Scientist: A tryptophan in a loop, surrounded by arginines and lysines, marks this site on a DUF123 domain-containing protein from Alphaproteobacteria. Our binder is an antibody Fv.

The target is: MARPQFHSCADEIPALGGAYLLLLRLQRSLRPDLKAFANLRLMPGWYVYCGSAYGPGGMRARLKRHLAPQKAPRWHVDHLSLAASTRIAVPVPGGSECTLFAALSSAPDFSIPAPGFGSSDCRRCASHLLLFRTVS

The starting design is: VH: QVKLVESGGGVVQPGRSLRLSCEASGFTVSDHYMHWVRQAPGKGLEWVAVITYNSGKKYYADSVKGRFTISRDNSKNTVFMQMDSLRAEDTAVYYCHREDFEEDSLSSYWGQGTLVTVSS VL: DIQMTQSPSTLSASVGDRVTITCRASQFIADELAWYQQKPGKAPKLLIYKASTLDSGVPSRFSGSGSETHFTLTISSLQPDDVATYYCQEYYTTKVTFGQGTKVEIK

In silico complex, binder last:
């Protein structure tokens, strides 16, 4: 990825196929209403969700949805984005969500707070959600 | 093996009440979003209500809000709709509908429907 | 609340014709649009979800396209078994909404 572009709205995001990062800040802990994660509690902090959008409308349509303040919580990540105080999208034209996840998860700054989160159709990734660790 | 069976329909006068039931088999109703969808004779599909899984939040179409109540009884694996203050425009076949949405996939299961007729 | 508008209301075509039905949303719904087929006396049957993904067992002559607010269902070669009413449905919000339906007939 040449230079990352950070978006708080989708107006300038291209309708191309690609991957993306969704940066989400939680100011309060969250217990998402998800049957697969009934015991999960997400602590306050910055989260990164890795996804892709190669379907209709590409990254623009997908990221416009993720940044929207009103929607049915259909995706795992919707539970976070609806509760987030800050939502930022980073498009990666032509990219792969698994490549983005692998790169970020290999860094010591990130942890996997919810194995299996957002990766039900992915065979290679342990998760699509990362928590940015605060330095102690 | 998923099966939904609606019951409780019938003919009633305006202003009266009915209670619809949707008995589920092959799955647990509290694990899914459960909807009621109606279809007036010769007309299109109209969404009526939903009860969400786990926490059981309830949402209603404006045309029925305040008159209809969706609920469930997990011990009977059954979803209900209490219909009060019925009107002629409530005449329809009422379908129970299970919608499974998980990330990028959607599954849709429907019962055969139960007819409610509101007439004097 | 989201309003879903289908056109046309009724469509007559010959066997083998390409048929297109459109559905417009009153606001952004991303790709969260399903198409249902309903035959008389039967419950609706899911054909397409996520605007363009065919449900299992649906013939490949059915296809969907569109995003955001404008969507289409296409039958590439109409067959007698396709005589039915077709509905679009948004599931972007928890209060899902159906279009008013399009009745497809054979000439």

Colleague: Every structure and binding effect here is computed, and none is measured. Numbering runs sequentially along each chain rather than by an antibody scheme. Binder residues carry VH or VL, and unlabelled ones belong to the target. The parent is the best design so far.

Scientist: The first round combines VH Tyr53→Asn, VL Tyr91→Trp and VL Tyr92→Trp. These tyrosines rest against Leu34, Arg74 and Arg65 respectively, and the VL pair make backbone hydrogen bonds to Arg74 and Ala72. Is that likely to harm binding?

Colleague: Yes, the predicted harm is large. No reliable pose emerges, so contacts can't explain it. Two bulkier rings may crowd CDR-L3, but no swap is isolated.

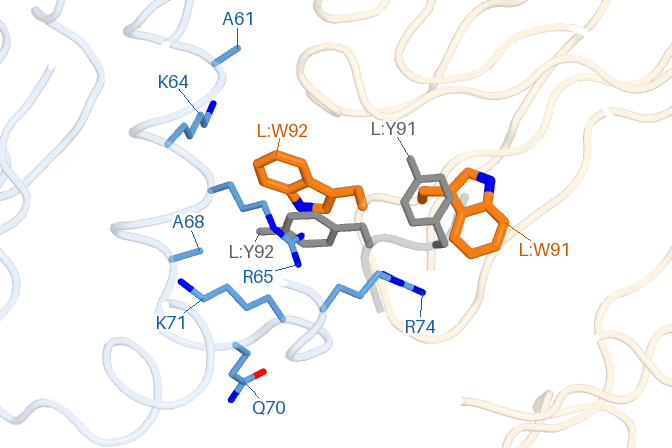
VL Tyr91→Trp and VL Tyr92→Trp near Arg65, Lys71 and Arg74, with old side chains gray, new ones orange and target residues blue. Throughout, dashed lines are the polar contacts of just the one model drawn; the text counts only contacts that most of the models share.

Scientist: VL Phe28, in CDR-L1, lies against the helix residues Ala61, Lys64 and Arg65. Could VL Phe28→Trp boost binding?

Colleague: No, it is predicted to reduce binding. The variant's placement is uncertain, though the larger indole may fit that helix surface less well than a phenyl ring.

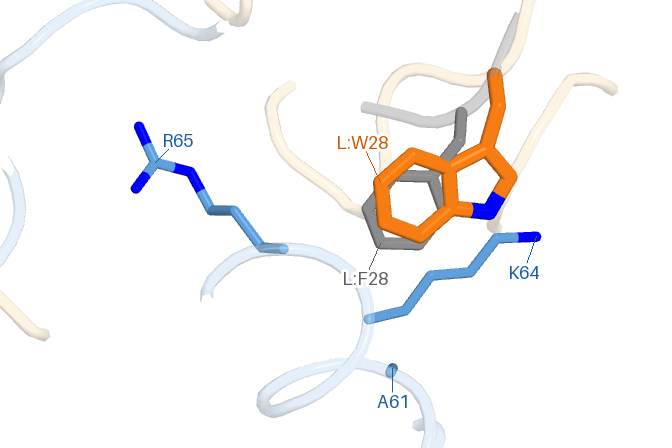
VL Phe28→Trp beside Ala61, Lys64 and Arg65.

Scientist: Would VL Phe28→Lys, VL Ala51→Pro and VL Ser52→Lys improve on the parent? The first replaces that same ring, and the two CDR-L2 residues only graze Pro56.

Colleague: No, the prediction is a large setback, with no dependable structure. Lysines could be repelled by this basic site, and proline could distort the loop, but their effects can't be separated.

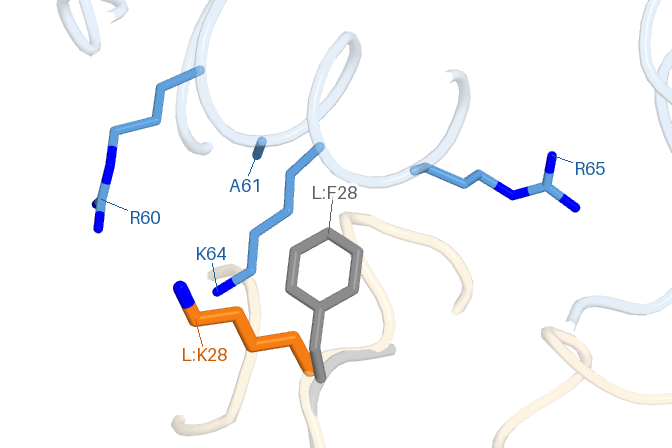
VL Phe28→Lys, overlaid on the parent's pose, near Arg60, Ala61, Lys64 and Arg65.

Scientist: Next come VL Phe28→Val, again at the helix, and VL Glu32→Thr. The glutamate lies against Arg65, forms a salt bridge with it and hydrogen-bonds to Trp75. Is the pair likely to hurt?

Colleague: Yes, predicted binding is far worse. The new contacts are unclear, but valine offers less surface and threonine has no charge for a salt bridge. Either could matter.

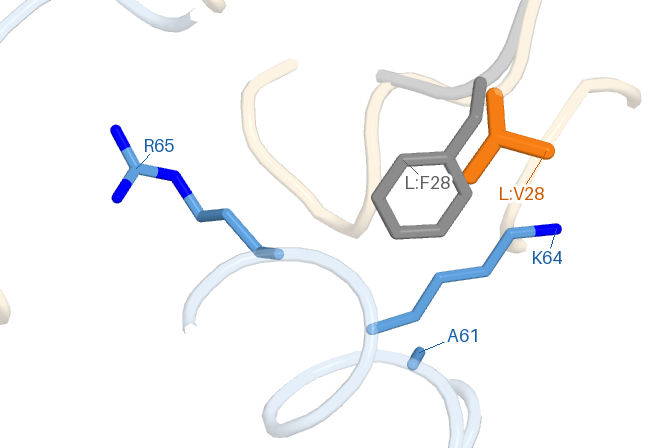
VL Phe28→Val, overlaid on the parent's pose, beside Ala61, Lys64 and Arg65.

Scientist: VH Asp104, in CDR-H3, sits near the similarly charged Asp121. VL Tyr92 contacts Arg65 and bonds backbone to backbone with Ala72. Could VH Asp104→Glu with VL Tyr92→Phe strengthen binding?

Colleague: Yes, modelled binding improves, and this becomes the parent. VH Glu104 forms a salt bridge with Arg62 and leans on Trp75. VL Phe92 keeps the tyrosine's contacts and adds Lys71. The longer acid may trade repulsion for attraction, although either swap could supply the gain.

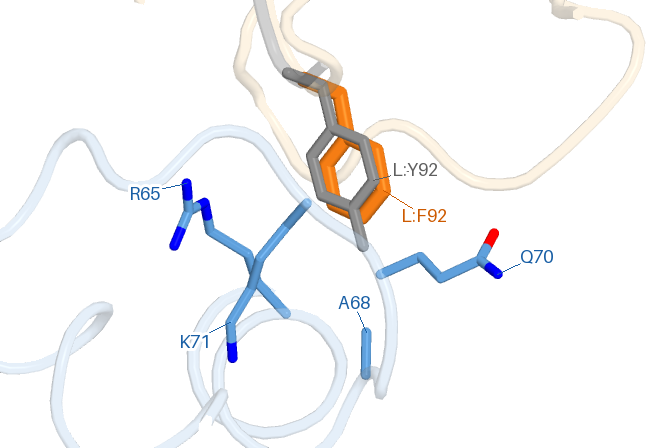
VL Tyr92→Phe among Arg65, Ala68, Gln70 and Lys71.

Scientist: Would VL Phe28→Asp improve our hit? It puts an acid where the ring meets Ala61, Lys64 and Arg65.

Colleague: No, it is a large predicted setback, and the complex can't be placed with confidence. I infer that this position needs to cover the alanine and the hydrocarbon stems of those basic residues, which a short carboxylate does poorly.

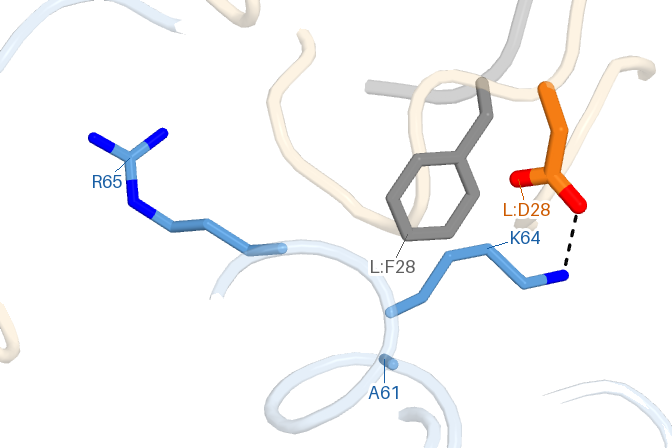
VL Phe28→Asp facing Ala61, Lys64 and Arg65.

Scientist: This round joins VL Phe28→Asp to VH Glu103→Met and VH Glu104→Tyr. VH Glu103 touches Trp75 and Gly118 and bonds to the His76 backbone, while VH Glu104 engages Arg62 and Trp75. Is the combination likely to be harmful?

Colleague: Yes, computed binding is far worse, with no trustworthy pose. Removing two acids near basic residues may cost something, but the VL swap fares badly alone, so we learn little about the VH pair.

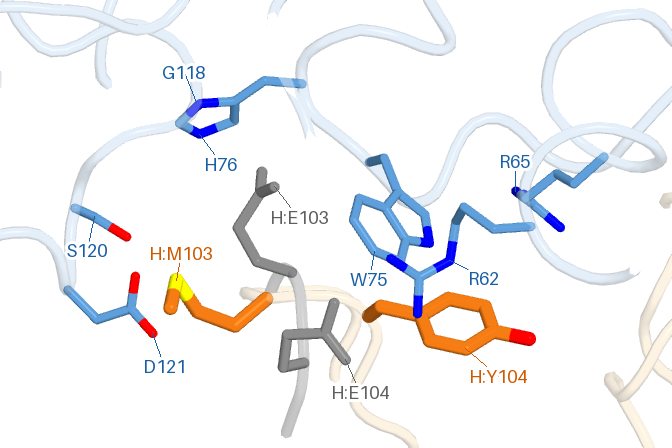
VH Glu103→Met and VH Glu104→Tyr near Arg62, Trp75, His76 and Asp121.

Scientist: VH Phe101, in CDR-H3, presses against Arg74 and Trp75. Could VH Phe101→Glu boost binding?

Colleague: No, binding is expected to fall sharply. There is no reliable geometry to inspect. Arginine and tryptophan both offer flat faces to a ring, and a possible charge pair apparently can't replace that packing.

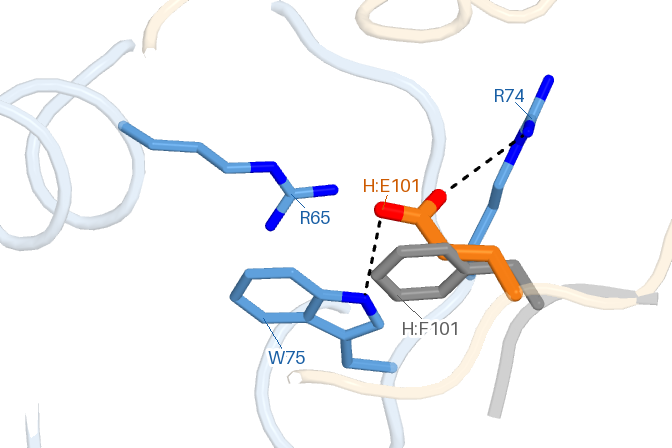
VH Phe101→Glu near Arg65, Arg74 and Trp75.

Scientist: VL Tyr91 lies against Arg74 and hydrogen-bonds to it through its own backbone. Would trading the parent for VL Tyr91→His help?

Colleague: No, that is a large setback in the prediction. Histidine keeps the backbone bond but loses the packing, which suggests that the larger tyrosine ring does useful work against Arg74.

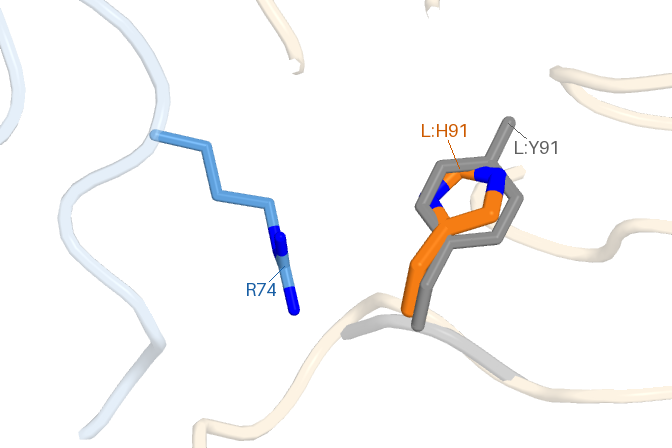
VL Tyr91→His beside Arg74.

Scientist: VL Glu32, in CDR-L1, still contacts Arg65 and pairs with its charge. Is VL Glu32→Asp likely to harm binding?

Colleague: No, it is predicted to be beneficial, and it carries forward. Aspartate keeps both interactions. Elsewhere VH Glu102 gains contact with His76, while the salt bridges from VH Glu99 to Arg74 and VH Glu104 to Arg62 disappear. A shorter acid may give up less flexibility on binding, but the contacts don't clearly explain the gain.

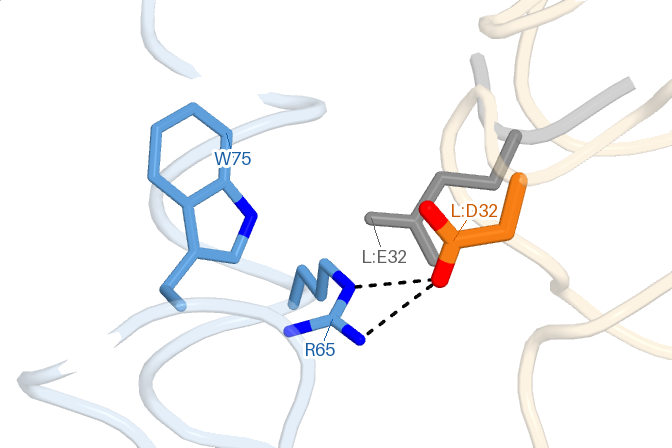
VL Glu32→Asp with Arg65 and Trp75.

Scientist: VH Asn54, in CDR-H2, touches and hydrogen-bonds to Asp33. VH Glu103 now rests on Trp75 and His76 and bonds to the backbones of Arg74 and His76. Could VH Asn54→Ile with VH Glu103→Ser tighten binding?

Colleague: No, predicted binding weakens. Isoleucine makes only a backbone bond to Asp33, and serine bonds to Gly118 and Ser120 instead. Other contacts form with Arg74 and Asp33, but VH Glu102 leaves His76 and VH Glu104 leaves Trp75. A looser hold on that tryptophan loop may outweigh the gains, though neither swap is tested alone.

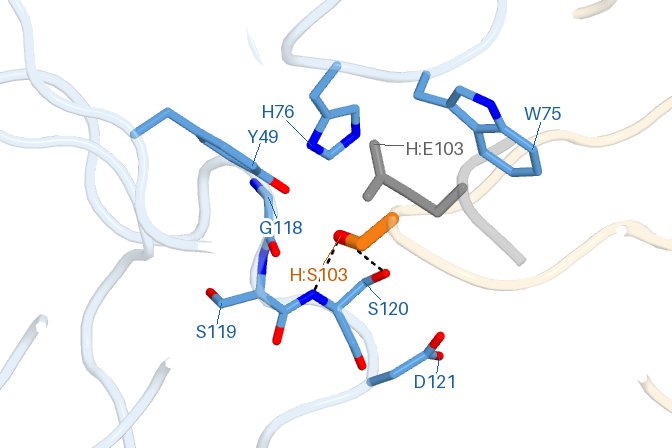
VH Glu103→Ser near Trp75, His76, Gly118 and Ser120.

Scientist: Would VH Tyr53→Ala, VL Asp31→Phe and VL Val96→Ile improve our hit? The tyrosine covers Asp33 and Leu34 and bonds to the Asp33 backbone. The aspartate now only brushes Arg62, as the valine does Arg74.

Colleague: Yes, it is a predicted improvement, and all three enter the parent. VL Phe31 nestles against Pro56, Ala61, Arg62 and Trp75, and VL Ala51 settles onto Pro56. VH Ala53 hardly reaches Asp33, and VL Ile96 stays marginal at Arg74. VH also loses packing on Lys35 and hydrogen bonds to Asp33 and His76. Covering a largely nonpolar patch with the new ring plausibly outweighs those losses, but the credit belongs to the set.

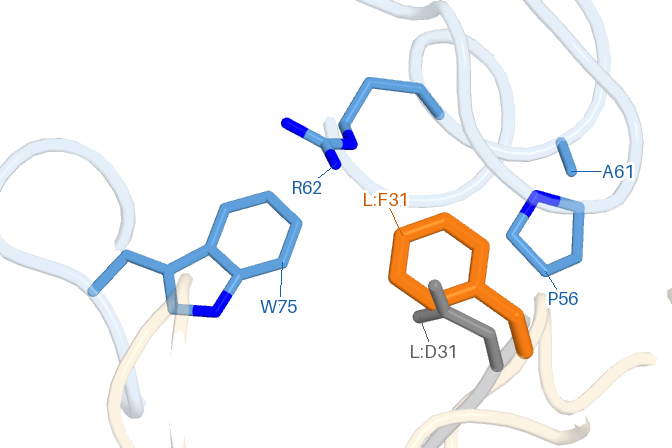
VL Asp31→Phe among Pro56, Ala61, Arg62 and Trp75.

Scientist: VL Phe28→Met and VL Phe31→Ser replace the ring on Ala61, Lys64 and Arg65 and the ring on that patch. Is this likely to be harmful?

Colleague: Yes, modelled binding is worse. Methionine retains only Lys64, and serine hydrogen-bonds to the Pro56 backbone. Added contacts elsewhere, with Lys35, Trp75 and Lys64, seem not to repay the lost aromatic surface.

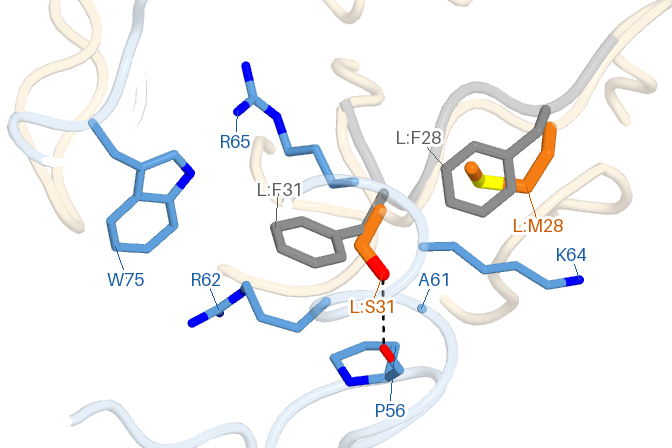
VL Phe28→Met and VL Phe31→Ser near Pro56, Ala61, Arg62, Lys64, Arg65 and Trp75.

Scientist: Could VH Asn54→Gly, VL Phe31→Asp and VL Asp32→Glu boost binding? In the parent, the asparagine bonds to the Asp33 backbone, the ring spans Pro56, Ala61, Arg62 and Trp75, and the aspartate pairs with Arg65.

Colleague: No, predicted binding drops steeply. VL Glu32 keeps the salt bridge and lies against Arg65, and VH Asp31 regains packing on Lys35. However, VL Asp31 only skims Pro56 and Arg62, and glycine scarcely meets Asp33. Losing the ring is a plausible cause, but this round also undoes the favorable shortening at VL position 32.

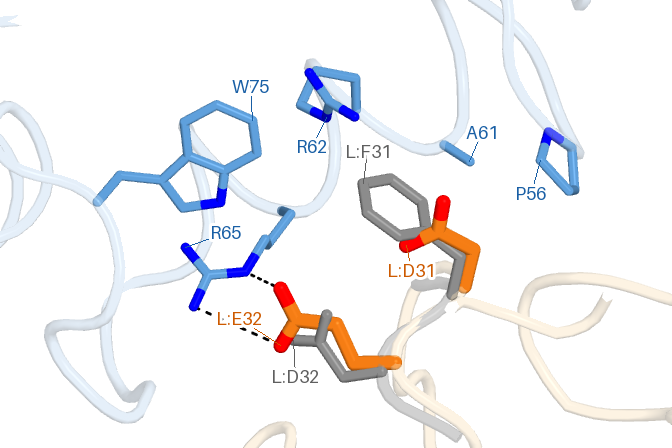
VL Phe31→Asp and VL Asp32→Glu near Pro56, Arg62, Arg65 and Trp75.

Scientist: Which design comes out best overall?

Colleague: The one carrying VH Tyr53→Ala, VH Asp104→Glu, VL Asp31→Phe, VL Glu32→Asp, VL Tyr92→Phe and VL Val96→Ile. Its predicted binding is far better than the start's, and its interface is modelled with confidence.

Its sequence is: VH: QVKLVESGGGVVQPGRSLRLSCEASGFTVSDHYMHWVRQAPGKGLEWVAVITANSGKKYYADSVKGRFTISRDNSKNTVFMQMDSLRAEDTAVYYCHREDFEEESLSSYWGQGTLVTVSS VL: DIQMTQSPSTLSASVGDRVTITCRASQFIAFDLAWYQQKPGKAPKLLIYKASTLDSGVPSRFSGSGSETHFTLTISSLQPDDVATYYCQEYFTTKITFGQGTKVEIK

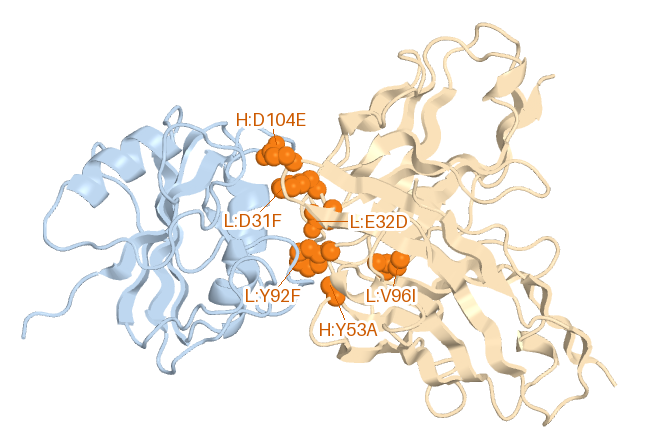
The whole final complex, with the target pale blue, the binder pale orange and side chains that differ from the start as orange spheres.

Scientist: So what does this target want from a binder?

Colleague: The predictions favor aromatic rings laid against its basic side chains: VL Phe28 on Ala61, Lys64 and Arg65, and VH Phe101 and VL Tyr91 on Arg74. Combined swaps also support VL Phe31 between Pro56 and Trp75, and VL Phe92 against Arg65 and Lys71.

Around those rings they favor acids, particularly the short VL Asp32 at Arg65. The final model also pairs VH Glu99 with Arg74, VH Glu103 with Arg62, VH Asp31 with Lys35 and VL Glu68 with Lys64, though no round isolates those.

They argue against enlarging VL Phe28 to tryptophan or shrinking VL Tyr91 to histidine. Above all, they disfavor replacing a well-packed ring with an acid just because its neighbors on the target are positive.